# Designing a minibinder against an Idiomarina methylase

The target is 2-polyprenyl-3-methyl-5-hydroxy-6-metoxy-1,4-benzoquinol methylase from Idiomarina.

Target sequence: MLLCPLCDSPSRFYARDRRRAFHQCSHCQLVFADPATHVDRDEEKRLYETHENDPHDPHYRDFLSRLWQPLQQVCQNLSYRTALDFGSGPGPTLHLMMQESGIDAHHYDPIYSPDETVLSESYDVVTCTEVIEHFYYPQREFIKLRRLVKPGGTLATMTKPYVSADLFPNWHYKNDLTHVSFFTDQTYRYIAQRFGFSVDRVSDQVTFFRCVKSC

Starting binder sequence: MDLIDKFEKEQNKREKEFIKKHGKFTFKEQEELEDLLDYIYKEFYKNPSEERLKKGIKLLDEFLERVKKER

Folding the sequences together gives this model.
């Protein structure tokens, strides 16, 4: 019996395909790939290198705007001044879009932009776009992300919406071996409660976690 | 090997060959490919058959040929 990598509660078999078994946490309802099937770092990097992200590509910027457009309103309303794009990938773009709006924005990626000096600070805004589904150790990662958000700040995430158990085996998104964590509405509520956030499900892909002042 | 596994194998082969010969997909191309694959898998799972396998492969080949021509 596998323990949930987010909350340490028992999990149960959820689904299987030719390559991987998937499990669901009995408590936070995270769906996750069996850790025995995780690819190593070299294979993970090779899989990421199958496509390009050009920071000037208008289609990529439009995609990021699904998160950035509603987040920009929050930043204006709360006078947010600093930001970190966490997991920025091989073509860091969102921090540039934030800078264009006058925010002091930085970026980090453990593979492509690994300067950890930006992780010693905290920020009004931390963004994760197409990142949280790759967390092999989501508990560890959310502890880290929580520390990066100032009191009163926001953690903003974008990832594909979870599909029901009926649809999961047929869902092409899970066929990417680097996609290992799949977040349900209960999972987002657990993260909010566990890490001291309130949660706003802005859309089926975009979630804002607001750090309450007393944290 | 069931029909869905056959399609996945054929898909992976074609994507690897395309990237090797023609380079990585752009963001727009990747988004279009993901939308096509979501459609193909959804239709295939409703009623798996050799006919739908061949149709899915045909759609993928047509997509890859279109991308090649547009470059």
């Amino acid at each position: 019996m596998l323990l949930c990598p987010l909350c340490d509660s028992p999990s149960r078999f959820y689904a299987r395909d030719r390559r991987r078994a998937f499990h669901q946490c009995s408590h936070c309802q995270l769906v996750f790939a069996d850790p025995a099937t995780h690819v190593d770092r070299d294979e993970e990097k090779r899989l990421y290198e199958t496509h390009e992200n050009d920071p000037h590509d208008p289609h990529y910027r439009d995609f990021l705007s699904r998160l950035w457009q509603p987040l920009q309103q929050v930043c204006q309303n709360l006078s947010y001044r600093t930001a970190l794009d966490f997991g920025s990938g091989p073509g860091p773009t969102l921090h540039l879009m934030m800078q264009e709006s006058g925010i002091d924005a930085h970026h980090y990626d453990p593979i492509y932009s690994p300067d950890e000096t930006v992780l010693s600070e905290s920020y009004d805004v931390v963004t994760c776009t197409e990142v949280i589904e790759h967390f092999y150790y989501p508990q560890r990662e959310f502890i880290k992300l929580r520390r990066l958000v100032k009191p009163g700040g926001t953690l903003a995430t974008m990832t594909k919406p979870y599909v029901s158990a009926d649809l999961f085996p047929n869902w092409h998104y899970k066929n990417d071996l680097t996609h290992v964590s799949f977040f349900t509405d209960q999972t987002y509520r657990y993260i909010a409660q566990r890490f001291g956030f309130s949660v706003d499900r802005v859309s089926d892909q975009v979630t804002f976690f607001r750090c309450v002042k007393s944290c | 090997m069931d029909l869905i596994d056959k399609f996945e194998k054929e898909q992976n082969k074609r994507e690897k060959e395309f990237i090797k010969k023609h380079g990585k997909f752009t963001f727009k191309e990747q988004e279009e490919l993901e939308d096509l694959l979501d459609y193909i898998y959804k239709e295939f799972y409703k009623n798996p058959s050799e006919e739908r396998l061949k149709k899915g492969i045909k759609l993928l080949d047509e997509f890859l040929e279109r991308v090649k021509k547009e470059r």

All structures and outcomes here are computed predictions, and none has been checked by experiment.

## 1. Positions 41 and 45

With Y to N at position 41 and Y to A at position 45, both in the binder's second helix, the modelled interface improves. Binder Y41 rests against target H172, whereas N41 hydrogen bonds to the backbone of target N170. Binder Y45 leans on that same N170, which A45 only grazes.

Smaller side chains may let the helix settle closer, although neither substitution is tested alone and contacts elsewhere shift too. This mutant becomes the baseline.

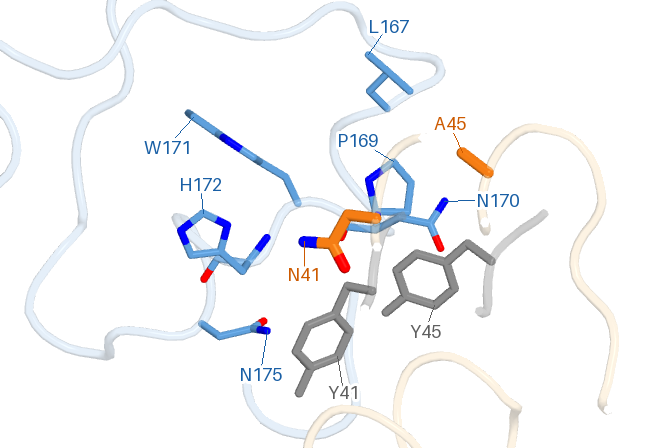
Y to N at position 41 and Y to A at position 45, with old side chains gray, new ones orange and target residues, including L167, N170 and H172, blue. Throughout, dashed lines are the polar contacts of just the one model drawn; some don't hold up in repeat predictions, and the text doesn't count them.

## 2. Positions 12 and 30

This mutant has N to E at position 12 and Q to H at position 30, and is predicted to bind better. In the binder's first helix, N12 hardly reaches target R18, but E12 forms salt bridges with target R18 and R19, a natural match for a carboxylate. In the second helix, H30 meets target H51, where Q30 has no lasting partner. Either gain could matter, and both substitutions are kept.

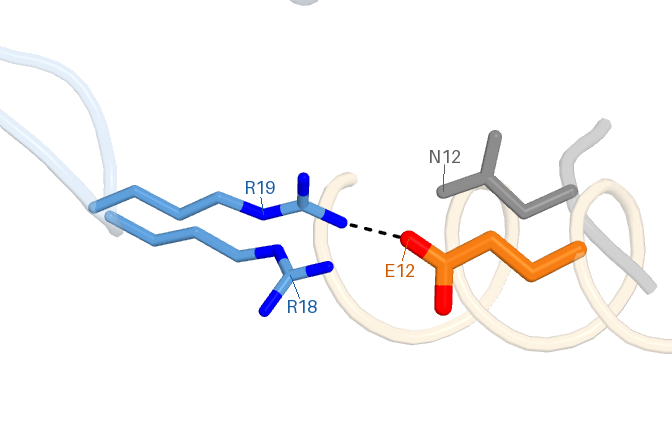
N to E at position 12, beside target R18 and R19.

## 3. Positions 28 and 38

Combining K to L at position 28 with D to S at position 38 makes the modelled interface deteriorate sharply. Both sit in the second helix. Binder L28 lies against target H59 just as the lysine does, and S38 keeps a faint contact with target H172 while losing one with W171. Such small differences do not explain the drop. The baseline stands.

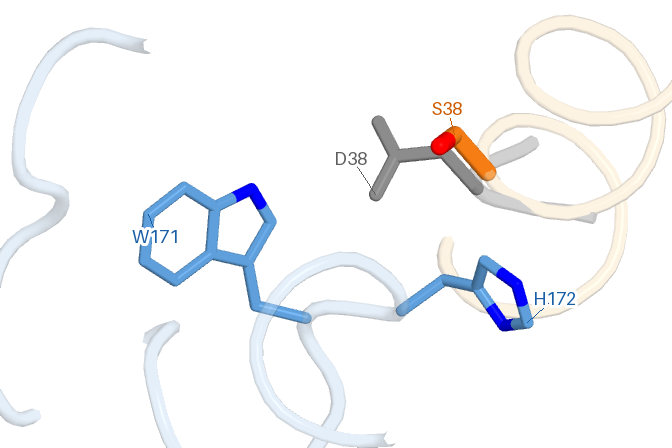
D to S at position 38, near target W171 and H172.

## 4. Positions 4 and 5

Predicted binding is about the same after I to L at position 4 and D to N at position 5, early in the first helix. Either hydrophobic side chain at position 4 only brushes target N170. Binder N5 stays against target R18 and adds a hydrogen bond to it, without evident net benefit. Neither substitution is carried forward.

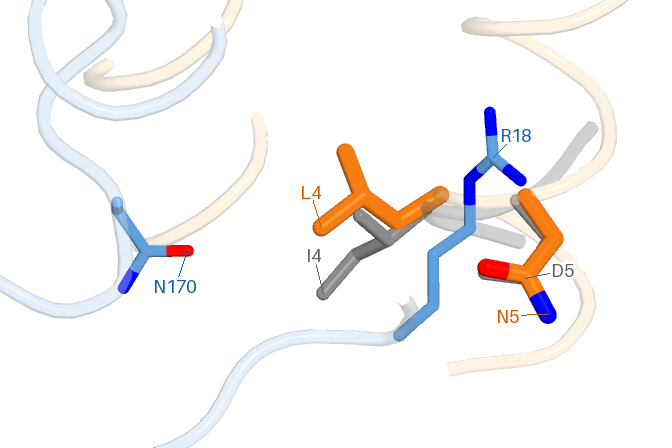
I to L at position 4 and D to N at position 5, with target R18 and N170.

## 5. Positions 41, 45 and 46

A mutant with N to Y at position 41, A to Y at position 45 and K to Q at position 46 is expected to be a weaker binder. The tyrosines return to their original target partners, H172 and N170, while position 46 makes no stable contact either way. This largely undoes the first mutant and supports the idea that the pair of rings fits poorly here. The baseline is unchanged.

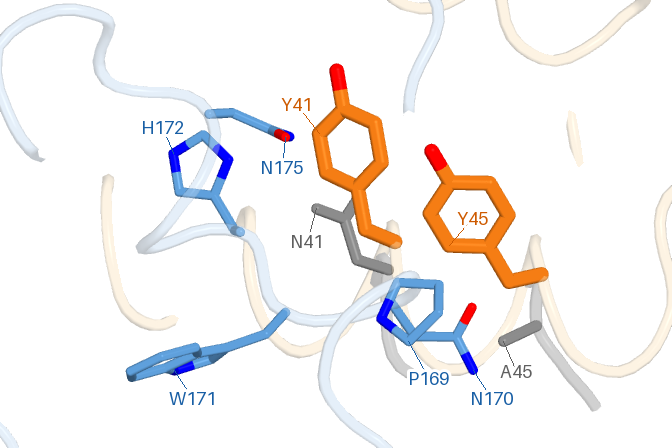
N to Y at position 41 and A to Y at position 45, near target N170, W171 and H172.

## 6. Positions 4 and 41

With I to V at position 4 and N to V at position 41, the modelled interface holds roughly steady. Binder V4 remains at the fringe of target N170. In the current baseline, binder N41 only skims target N170, W171, H172 and N175, while V41 sits against N170. Compact size may therefore matter more than polarity at position 41. The mutant is not adopted.

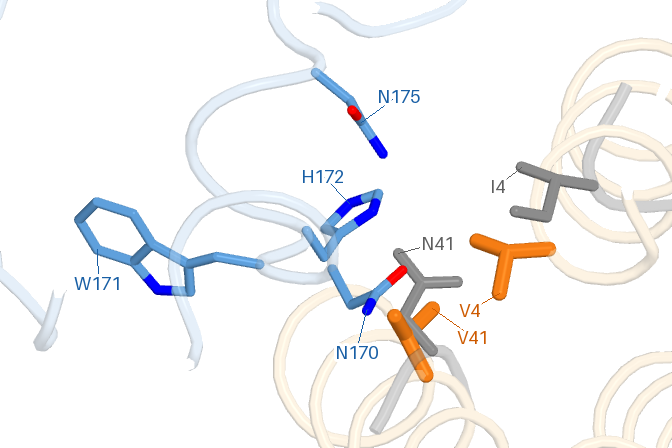
I to V at position 4 and N to V at position 41, with target N170, W171, H172 and N175.

## 7. Positions 9, 19 and 42

Next come K to E at position 9, I to L at position 19 and K to M at position 42, and the modelled interface improves. In the second helix, binder K42 has no regular partner, but M42 nestles against target L167 and W171. In the first helix, E9 and L19 stay in marginal contact with target R18 and T50, respectively.

Covering a hydrophobic patch with a flexible, nonpolar side chain is a plausible explanation, though reversing a positive charge near an arginine could also help. All three substitutions join the baseline.

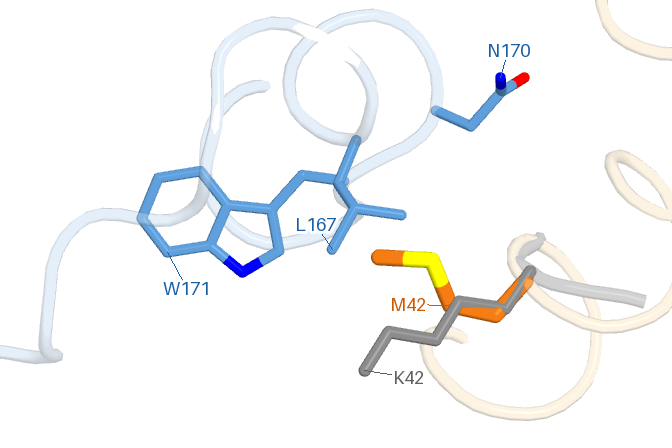
K to M at position 42, beside target L167, N170 and W171.

## 8. Positions 5, 24, 28 and 31

This mutant combines D to Q at position 5, K to N at position 24, K to L at position 28 and E to W at position 31. It is predicted to bind far worse, and it cannot be placed reliably on the target, so its contacts are unknown.

In the baseline, K24 in the binder's loop lies along target E49 through E52 and hydrogen bonds to the E49 backbone. Shortening it could be costly, but leucine at position 28 also appears in mutant 3, so the cause is uncertain. Nothing is kept.

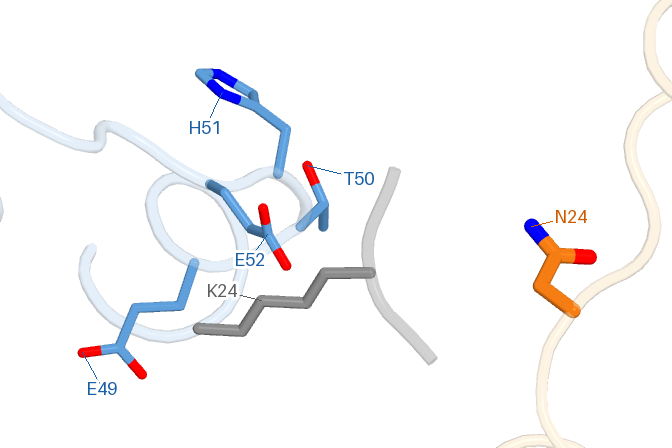
K to N at position 24, with the mutant laid onto the baseline's pose beside target E49, T50, H51 and E52.

## 9. Positions 12, 27 and 42

E to W at position 12, F to Y at position 27 and M to A at position 42 give what is expected to be a much weaker binder. No trustworthy bound arrangement emerges. Each substitution alters a well-engaged binder residue: E12 pairs with target R18 and R19, F27 sits among target H59, Y60 and F63, and M42 covers target L167 and W171. Any of them could be responsible, and the baseline stays.

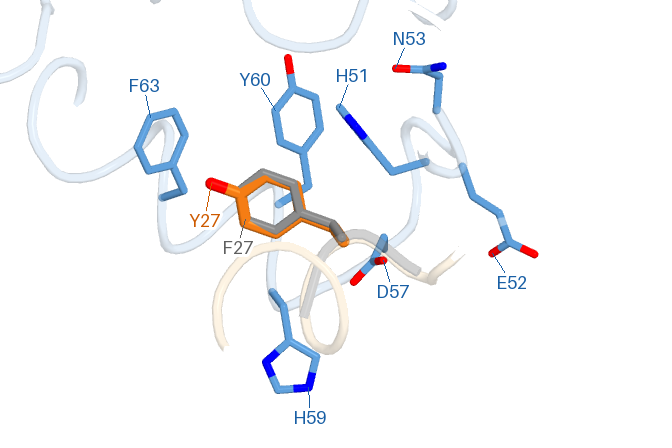
F to Y at position 27, with target residues including H59, Y60 and F63.

## 10. Positions 27 and 31

After F to M at position 27 and E to Y at position 31, the modelled interface deteriorates badly. Binder M27 keeps target Y60 but trades H59 and F63 for target H51 through N53. Binder Y31 reaches target Y60, F63 and E130.

New salt bridges appear elsewhere, while binder E34 loses its hydrogen bond to target H172. The added contacts apparently cannot replace what is lost, perhaps including the fit of phenylalanine among aromatic rings. Both substitutions are dropped.

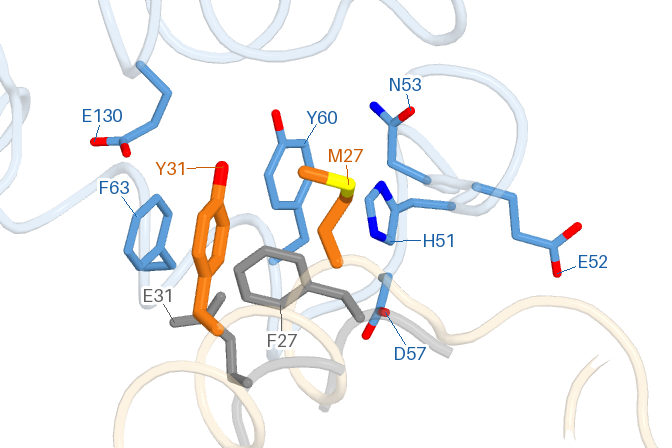
F to M at position 27 and E to Y at position 31, near target H51, E52, Y60, F63 and E130.

## 11. Positions 24, 25, 41 and 45

Here the substitutions are K to N at position 24, F to R at position 25, N to Q at position 41 and A to E at position 45, and predicted binding worsens. Binder N24 and R25 preserve the loop's hydrogen bonds to the target backbone, but N24 rests only on target T50 where lysine spans E49 through E52.

Binder Q41 gives up the hydrogen bond to target N170 and meets H172, while binder E45 touches target L167 in place of N170. Losses at either site could account for the result. The baseline is retained.

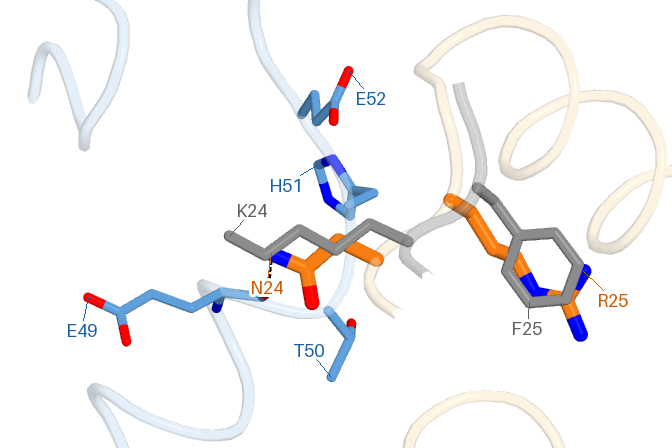
K to N at position 24 and F to R at position 25, alongside target E49 through E52.

## 12. Positions 8, 27 and 31

A mutant carrying E to K at position 8, F to Y at position 27 and E to D at position 31 is predicted to bind much worse. Its placement is too uncertain to read contacts from. Baseline E8 forms a salt bridge with target R18 and a hydrogen bond with target N175, so lysine may bring charge repulsion. Tyrosine at position 27 recurs from mutant 9, suggesting without proving that its hydroxyl is poorly accommodated. The mutant is set aside.

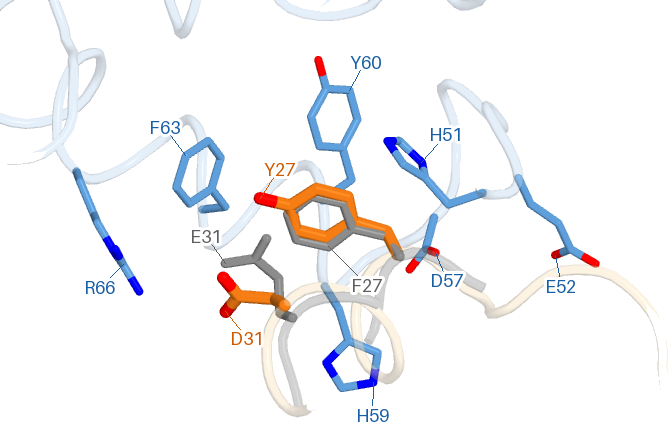
F to Y at position 27 and E to D at position 31, with target H59, Y60, F63 and R66.

## 13. Positions 4, 38 and 46

With I to L at position 4, D to N at position 38 and K to V at position 46, the design is expected to be a stronger binder. Binder L4 now sits against target N170, N38 keeps the aspartate's hydrogen bond to the target H172 backbone, and V46 has no consistent partner. Binder M42 also reaches target N170, and binder N41 now bonds to that residue through its own backbone.

The fit around target N170 seems snugger, but the same leucine brings no gain in mutant 4, so it cannot simply take the credit. All three substitutions are carried forward.

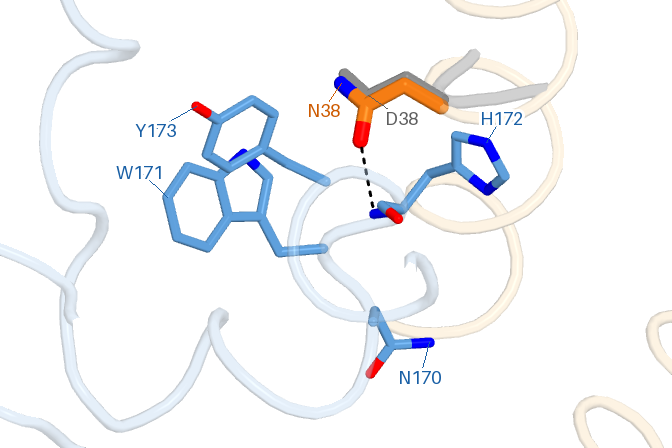
D to N at position 38, near target N170, W171, H172 and Y173.

## 14. Positions 8, 31, 34 and 43

This mutant has E to N at position 8, E to M at position 31, E to Q at position 34 and E to S at position 43, and the modelled interface improves. Binder M31 lies against target F63, which glutamate scarcely reaches, and a nonpolar side chain plausibly suits that ring better. Binder Q34 preserves the hydrogen bond to target H172.

Binder N8 loses the hydrogen bond to target N175, but binder N41 picks one up and also contacts target H172. Position 43 stays out of the interface. Removing negative charge may contribute as well. This becomes the baseline.

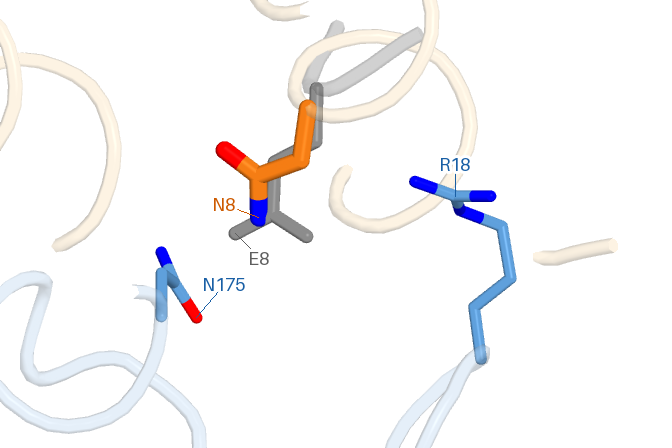
E to N at position 8, with target R18 and N175.

## 15. Positions 15 and 41

E to F at position 15 and N to E at position 41 make the modelled interface deteriorate steeply. Position 15, in the first helix, has no persistent target contact before or after. Binder E41 keeps the asparagine's contacts and even adds a hydrogen bond to target H172.

Elsewhere, binder E12 loses its salt bridge to target R19, and binder L19 and F25 lose their contacts with target T50. A longer, charged residue at position 41 may shift the binder, though the phenylalanine could do so too. Neither is kept.

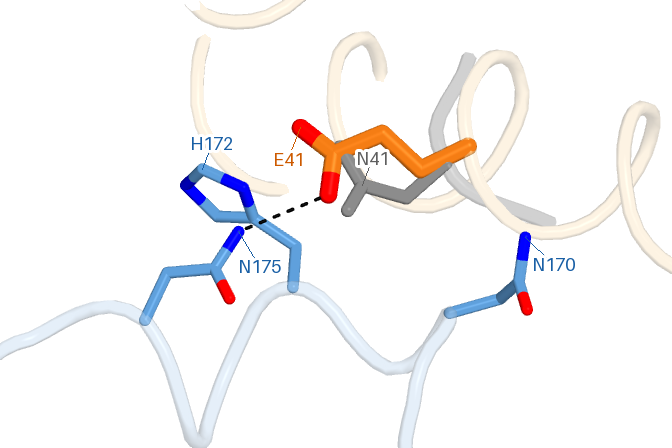
N to E at position 41, beside target N170, H172 and N175.

## What the predictions favor

The best design overall is mutant 14, which accumulates the substitutions of mutants 1, 2, 7, 13 and 14 and is predicted to bind far better than the start, with a confidently modelled interface.

Final binder sequence: MDLLDKFNEEQEKREKEFLKKHGKFTFKEHMELQDLLNYINMSFAVNPSEERLKKGIKLLDEFLERVKKER

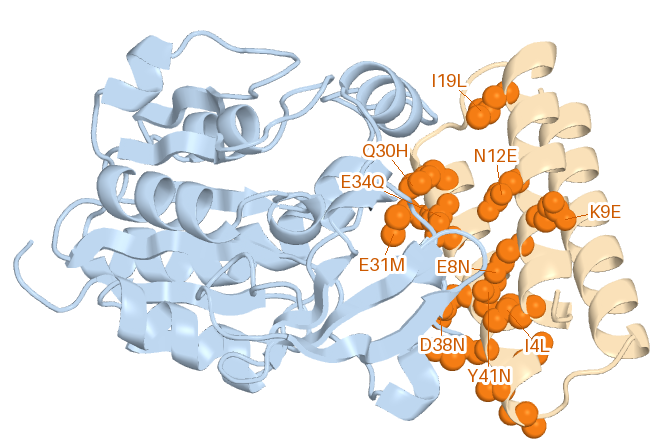
The whole final complex, with the target pale blue, the binder pale orange and side chains that differ from the start as orange spheres.

The predictions favor nonpolar side chains on the target's hydrophobic patches: binder F27 and M31 at the cluster of target H59, Y60 and F63, and binder M42 over target L167 and W171. Around target N170, H172 and N175, they favor neutral amides at binder positions 34, 38 and 41, with position 41 compact and position 45 small. They also favor an acid at binder position 12 facing target R18 and R19. Along target E49 through E52, the preferred arrangement has a long lysine at binder position 24, backbone hydrogen bonds from position 25 and histidine at position 30.

The models argue against replacing binder F27, placing leucine at position 28, shortening the lysine at position 24, or putting tyrosine, glutamine or glutamate at position 41. Each of these is seen only alongside other substitutions, so these warnings are inferences from recurring patterns. Extra contacts alone are a poor guide, since mutants that add them can still be predicted to bind far worse.